Researcher: The target is a DUF1398 domain-containing protein from Streptococcus.

Target sequence: MNFKKRELSLTNLIGFRLELNPQATFFERLISDSKRFKLQMIQNGFYADGPIFYSYNPMKTVQDVLVFTTVGNKLEIKGENTSGIFFQESLNFTTDFYYRHYNQEEPIPYEEIEKEISKLGFKLVNIIHVVLDLYGDHVIDMYCEVEKD

Starting antibody Fv: VH: QVQLQQSGPGLVKPSQTLSLTCGISGDSISNTDNEWNWLRQSPSRGLEWLGRTFYYSRWDNDYAVSMKSRITINPDTSRNQFSLQLNSVTPEDTAVYYCARENISADDDTPFTIDVWGRGTLVTVSS VL: QSVLTQPPSASGTPGQRVTISCSGSSSDSIFMVFNWYQQVPGKPPKLLIYYNKNRPSGVSDRFSGSKSGTSASLAISGLQSEDEADYYCEALFFTAGNLVFGGGTKLTVL

This is the structural model for those sequences.
Amino acid sequence: MNFKKRELSLTNLIGFRLELNPQATFFERLISDSKRFKLQMIQNGFYADGPIFYSYNPMKTVQDVLVFTTVGNKLEIKGENTSGIFFQESLNFTTDFYYRHYNQEEPIPYEEIEKEISKLGFKLVNIIHVVLDLYGDHVIDMYCEVEKD
Amino acid sequence: QVQLQQSGPGLVKPSQTLSLTCGISGDSISNTDNEWNWLRQSPSRGLEWLGRTFYYSRWDNDYAVSMKSRITINPDTSRNQFSLQLNSVTPEDTAVYYCARENISADDDTPFTIDVWGRGTLVTVSS
Amino acid sequence: QSVLTQPPSASGTPGQRVTISCSGSSSDSIFMVFNWYQQVPGKPPKLLIYYNKNRPSGVSDRFSGSKSGTSASLAISGLQSEDEADYYCEALFFTAGNLVFGGGTKLTVL
């Protein structure tokens, strides 16, 4: 498994939070549900200019999953209830543990990723997944967040 | 052009399973621009969403929280239809049941709406 | 119970303007998206307004929708006897899976 160094720089994030139990079909369901989220968000006047992202710790039994995208219009929220939806001005993240998953018929190898990170003296605490559509094929970029162990 | 044809018994005894079927003509149940819903309507509860089945990369379901313990919605791609099963019915389940198509395509006139309704099936739960 | 509250009835005379409210709670997201359905007795519901204010093809411009935060309003101007029906609001949330309807408003044209 070959990790690479990558930087993720995002502005004007909008998203929501899910609590899910991890399963073999978890990713496929999240892709289908995020299509609905993106379409509904556009209809609320947000101009999505990025892919779908989702972020969680795959090593936990119960998952708090953040699902988000980026928008082209600057967001201002002033004291109104936005329950269930989060807004974030920016996200800047650099990692030495970037991995691209090409094969959608195979599950993401979370256990192998965690094992290789552990061999290097780190603990996996989160992965930011980027859902990319490359000529009708879905490719998943993974930006792994680690702590020294 | 797209039509939904409902079928199933109109009388069900308490504690039994309510079973309804919705046939689709003029569209495919596997169309990823649409989701396939069941709703019901009664004088006491008004219009109530029960759940849906849909296909993106695989078949999946969403169910109303109040119904999750009793409801099953299944696609049948070979017959281009989808079904509702509601277990352990009581007289409070007496209602007109509708199947409905939900459009989620931004390319349609009415995205994110229920744009096709079945005619409805009155189901009475009584001994 | 529904999270959307509508008045159970409304009335007006021909030519009047009538409004029907649909209220979510203070705990709901201000980014709720509202649709409205008209149901003539004996028929299934028909889409009347989508995404707060848009009219599908074939719906008269006498019908208009608006939203403020977690509340929506349907207005019917130039009221006609054919407008006598049940009216339902629906809210779409950003979370997957849930369609929530109001209890419905029976409009009587006097």

Modeller: Every structure and every verdict on binding here is computed, not measured.

Researcher: Numbering each chain sequentially, does serine in place of light Thr95 make a weaker binder?

Modeller: It is predicted to be stronger, and becomes the incumbent. In CDR-L3, threonine has no steady target contact, while serine grazes target Leu18, Asp33 and Arg36. Losing a methyl group may let the loop settle, though heavy-chain contacts around target Thr25 also rearrange.

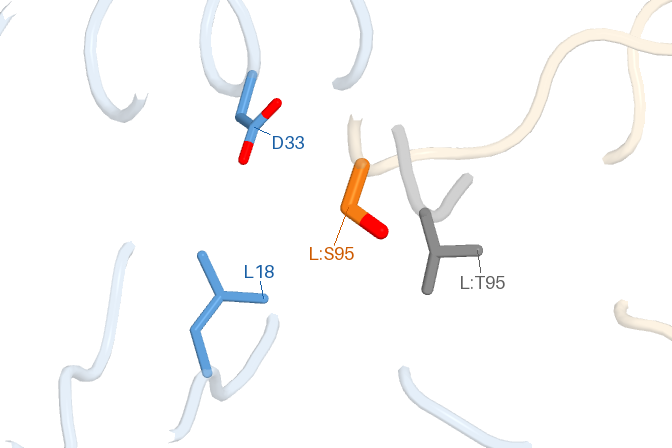
Serine (orange) in place of light Thr95 (gray), with target Leu18 and Asp33 (blue). Throughout, dashed lines are the polar contacts of just the one model drawn; only those that persist from model to model count as bonds in the text.

Researcher: Characterise the effect of tryptophan in place of heavy Tyr56.

Modeller: Unfavourable: predicted binding suffers. Tyrosine rests against target Thr25 and Glu28. The larger ring may not fit there, but this design has no reliable pose to check.

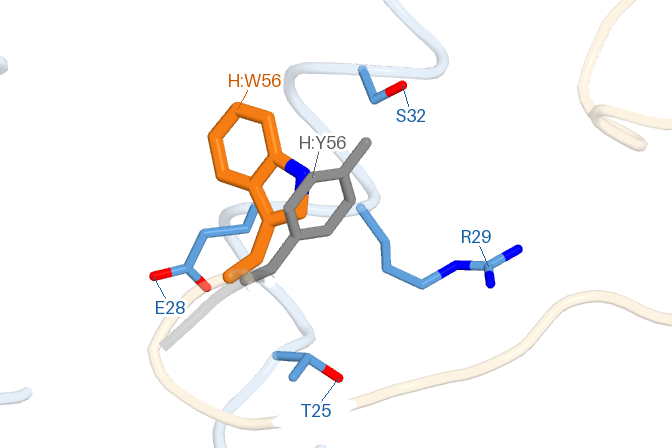
Tryptophan in place of heavy Tyr56, with target Thr25 and Glu28.

Researcher: How does affinity change with isoleucine in place of light Phe31?

Modeller: Predicted affinity falls. Phenylalanine lies against target Asn44, Phe46, Thr82 and Ile85. The new pose is uncertain, but a shorter, branched chain probably covers this partly hydrophobic patch less well than a flat ring.

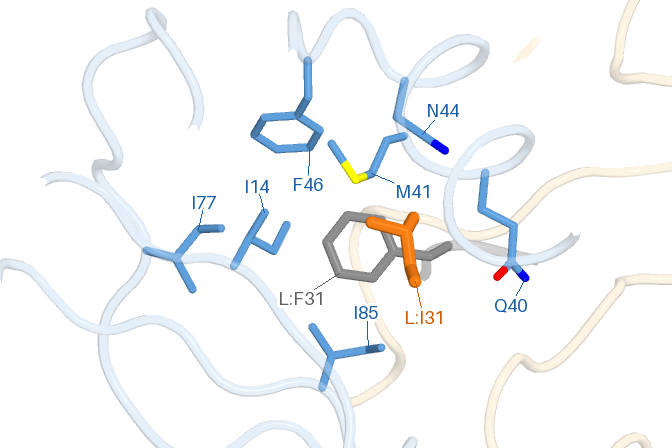
Isoleucine in place of light Phe31, with target Asn44, Phe46 and Ile85.

Researcher: What happens to binding with threonine in place of light Ile30?

Modeller: It is predicted to drop sharply. Isoleucine touches target Glu80, Asn81 and Thr82, and shares a backbone hydrogen bond with that asparagine. Threonine keeps the branching but offers less nonpolar surface, which may be why no dependable pose emerges.

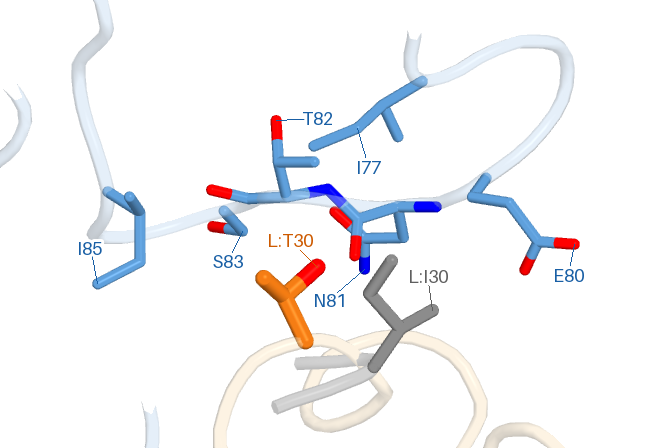
Threonine in place of light Ile30, overlaid on the earlier pose, with target Glu80, Asn81 and Thr82.

Researcher: Does leucine in place of light Ser27 weaken binding?

Modeller: Yes, the predicted binder is far weaker. Serine's hydrogen bond to target Asn81 uses its backbone, which leucine also has, so that contact alone doesn't explain the loss. The new design cannot be placed with confidence.

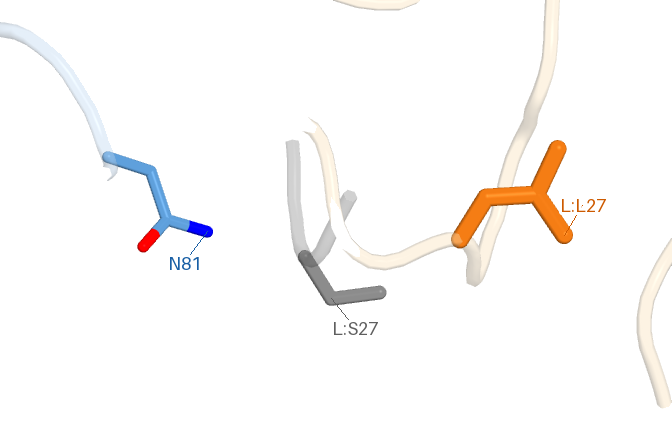
Leucine in place of light Ser27, overlaid on the earlier pose, with target Asn81.

Researcher: Characterise the effect of tyrosine in place of light Ile30.

Modeller: Unfavourable: modelled binding suffers. A bulky aromatic ring may sit poorly where isoleucine meets target Glu80 through Thr82, although the pose is too uncertain to tell.

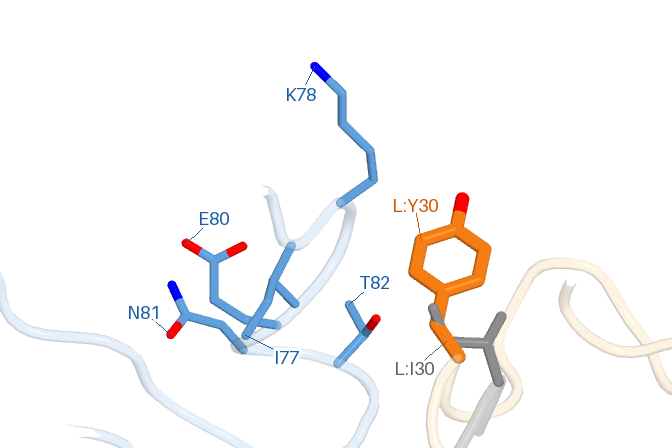
Tyrosine in place of light Ile30, with target Ile77, Glu80, Asn81 and Thr82.

Researcher: Describe the change in affinity with leucine in place of light Ile30.

Modeller: Predicted affinity falls, again without a trustworthy pose. Leucine matches isoleucine in size and greasiness but branches elsewhere. Together with threonine and tyrosine, it suggests that both shape and nonpolar surface matter here.

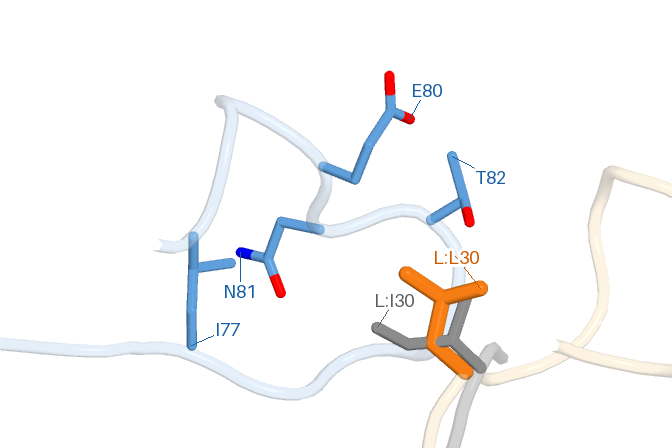
Leucine in place of light Ile30, with target Ile77, Glu80, Asn81 and Thr82.

Researcher: What happens with isoleucine in place of heavy Arg58, tyrosine in place of heavy Phe112 and glycine in place of light Phe31?

Modeller: Binding is expected to go down steeply. In the incumbent, heavy Arg58 touches target Ala24, and heavy Phe112 meets target Lys35 and Arg36. Glycine removes the whole ring beside target Phe46 and may loosen CDR-L1. That is a plausible cost, but with three replacements and no credible pose, the blame cannot be assigned.

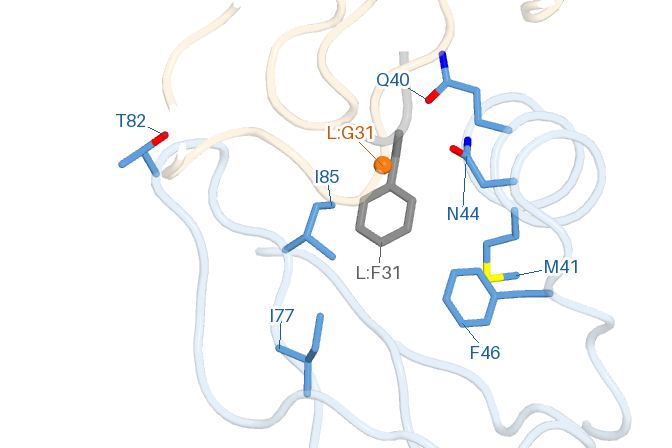
Glycine in place of light Phe31, with target Asn44, Phe46, Thr82 and Ile85.

Researcher: Is binding weaker with leucine in place of light Pro56, phenylalanine in place of light Leu92 and proline in place of light Ala96?

Modeller: It is predicted to be far stronger, and this design, which retains light Ser95, becomes the incumbent. Light position 92 trades a backbone hydrogen bond to target Gln40 for packing against target Arg36, and aromatic rings generally pair well with arginine's flat, charged group. Light Pro96 loses alanine's backbone bond to target Asp33, but may stiffen CDR-L3. Light position 56 has no steady contact before or after. Elsewhere, light Asp28 now engages target Asn81 through its side chain instead of its backbone. No single replacement can take the credit.

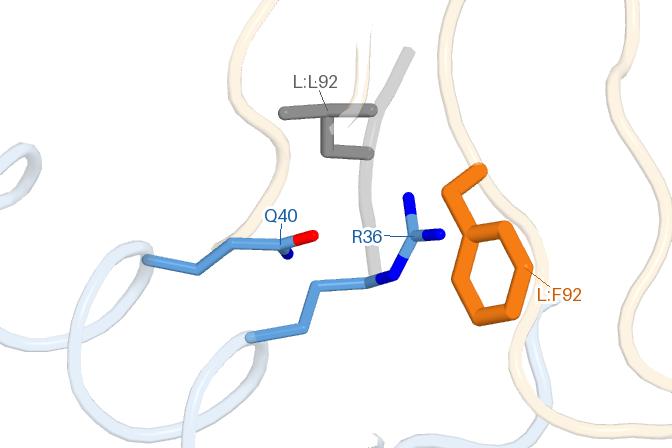
Phenylalanine in place of light Leu92, the old binder overlaid on the new pose, with target Arg36 and Gln40.

Researcher: Characterise the effect of phenylalanine in place of light Ser27, threonine in place of light Phe93 and isoleucine in place of light Phe94.

Modeller: Unfavourable: computed binding suffers. The pose shifts, and light position 27 loses its bond to target Asn81. Threonine gives up the ring's packing against target Thr82 and Ser83, and only brushes target Arg36. Isoleucine still meets target Phe16, Phe37, Gln40 and Ile85, but loses target Arg36 and the backbone bond to target Ser83. Keeping that hydrophobic contact seems insufficient amid these losses.

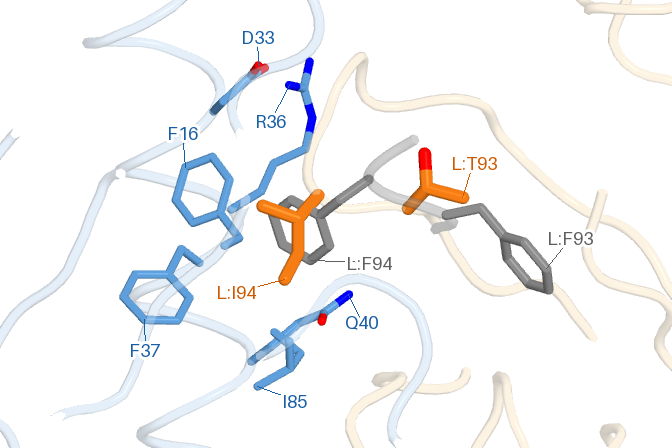
Isoleucine and threonine in place of light Phe94 and Phe93, the old binder overlaid on the new pose, with target Phe16, Arg36 and Phe37.

Researcher: How does affinity change with arginine in place of light Ser27, histidine in place of light Met32 and glutamine in place of light Phe94?

Modeller: Predicted affinity falls a long way. Histidine preserves the backbone bond to target Asn44, but arginine only skims target Glu80 and Asn81, without serine's bond. Glutamine makes just glancing contact with target Gln40, Ser83 and Ile85. A polar amide probably suits phenylalanine's hydrophobic site poorly, though its effect isn't isolated.

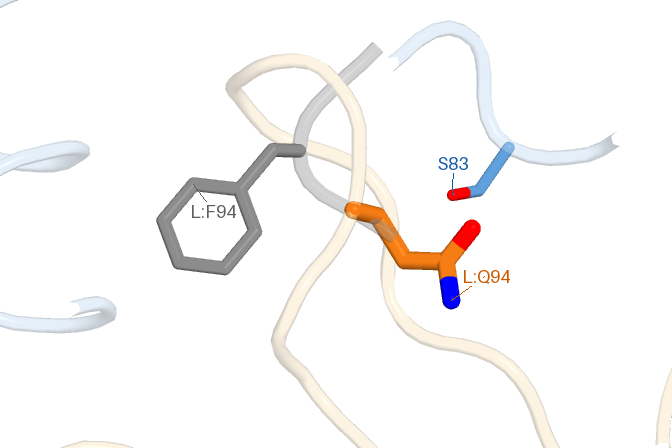
Glutamine in place of light Phe94, the old binder overlaid on the new pose, with target Ser83.

Researcher: What happens with lysine in place of heavy Phe112, tryptophan in place of light Phe93 and lysine in place of light Phe94?

Modeller: Modelled binding goes down sharply, and the pose moves. Heavy Lys112 keeps target Leu39 but loses target Lys35 and Arg36, whose like charges may repel it. Light Trp93 leaves target Thr82 and Ser83 and scarcely reaches target Gln40. Light Lys94 makes a backbone bond to that glutamine, but retains only target Phe16 among the ring's packing partners. Any of these could contribute.

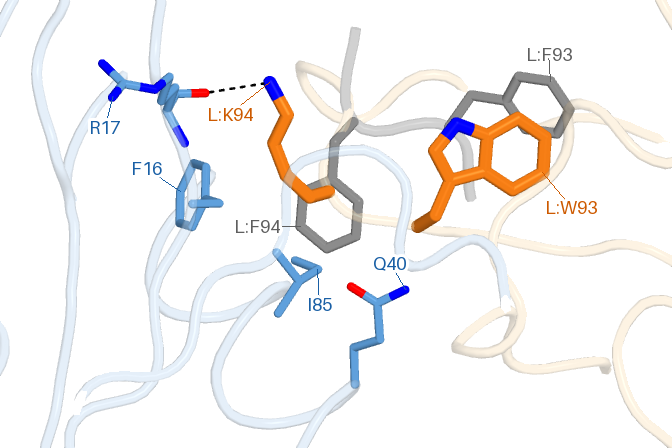
Lysine and tryptophan in place of light Phe94 and Phe93, the old binder overlaid on the new pose, with target Phe16 and Gln40.

Researcher: Is the binder weaker with methionine in place of heavy Asn61, asparagine in place of light Ile30 and histidine in place of light Pro96?

Modeller: Yes, it is predicted to be weaker. In the current incumbent, light Ile30 nestles against target Phe46, Ile77 and Phe87. Asparagine instead hydrogen-bonds to the backbone of target Lys78 in a shifted pose, perhaps a poor exchange for hydrophobic packing. The other two positions have no steady contact either way, but could act indirectly.

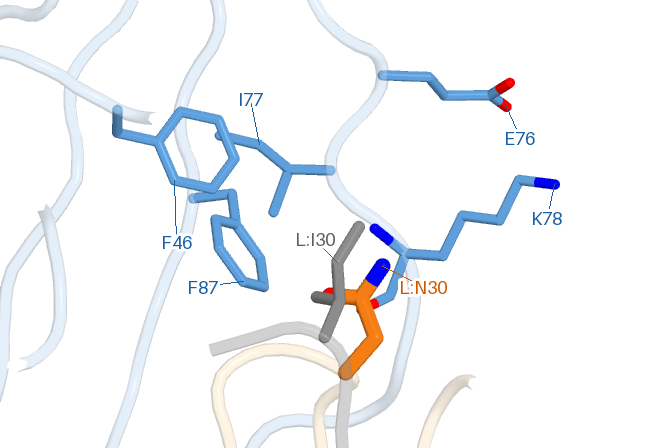
Asparagine in place of light Ile30, with target Phe46, Ile77, Lys78 and Phe87.

Researcher: Characterise the effect of serine in place of light Gly97.

Modeller: Unfavourable: predicted binding suffers. Glycine has no steady contact and serine adds a hydrogen bond to target Asp33, yet light Asp28 loses its bonds to target Asn81 and Ser83. Those losses may outweigh the gains here and elsewhere.

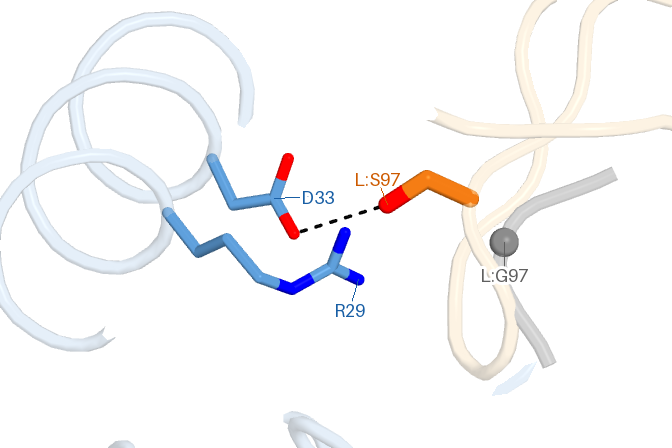
Serine in place of light Gly97, with target Arg29 and Asp33.

Researcher: Which design is best overall?

Modeller: The one carrying light Leu56, Phe92, Ser95 and Pro96. It is predicted to bind far better than the start, with moderate confidence in its interface.

Final sequence: VH: QVQLQQSGPGLVKPSQTLSLTCGISGDSISNTDNEWNWLRQSPSRGLEWLGRTFYYSRWDNDYAVSMKSRITINPDTSRNQFSLQLNSVTPEDTAVYYCARENISADDDTPFTIDVWGRGTLVTVSS VL: QSVLTQPPSASGTPGQRVTISCSGSSSDSIFMVFNWYQQVPGKPPKLLIYYNKNRLSGVSDRFSGSKSGTSASLAISGLQSEDEADYYCEAFFFSPGNLVFGGGTKLTVL

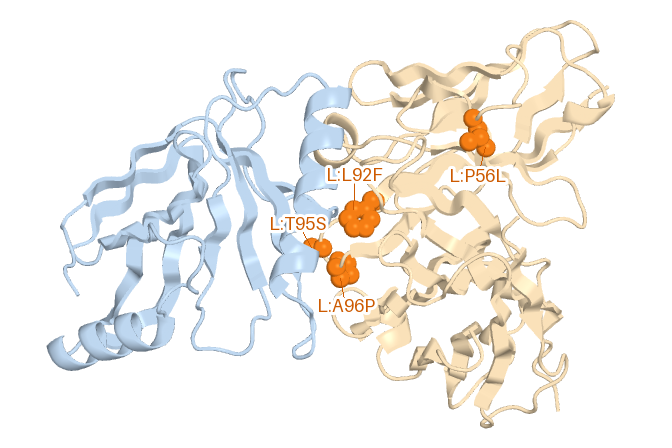
The final complex, target pale blue and binder pale orange, with replaced side chains as orange spheres.

Researcher: What does this target want from a binder?

Modeller: The predictions favour hydrophobic side chains on the light loops: Ile30 and Phe31 around target Phe46, Phe94 against target Phe16, Phe37 and Ile85, and Phe93 over target Thr82 and Ser83. Around target Arg36, they favour the rings of light Phe92 and heavy Phe112, with a salt bridge from heavy Glu102. Light Ser27 and Asp28 supply hydrogen bonds around target Asn81, while heavy Tyr56 rests on target Glu28. Small residues suit light positions 95 and 97, serine and glycine respectively.

They argue against enlarging light Ser27 or heavy Tyr56, reshaping light Ile30 and removing the ring of light Phe31. Polar or charged replacements for light Phe94 and heavy Phe112 also look costly, though that evidence comes only from combined replacements.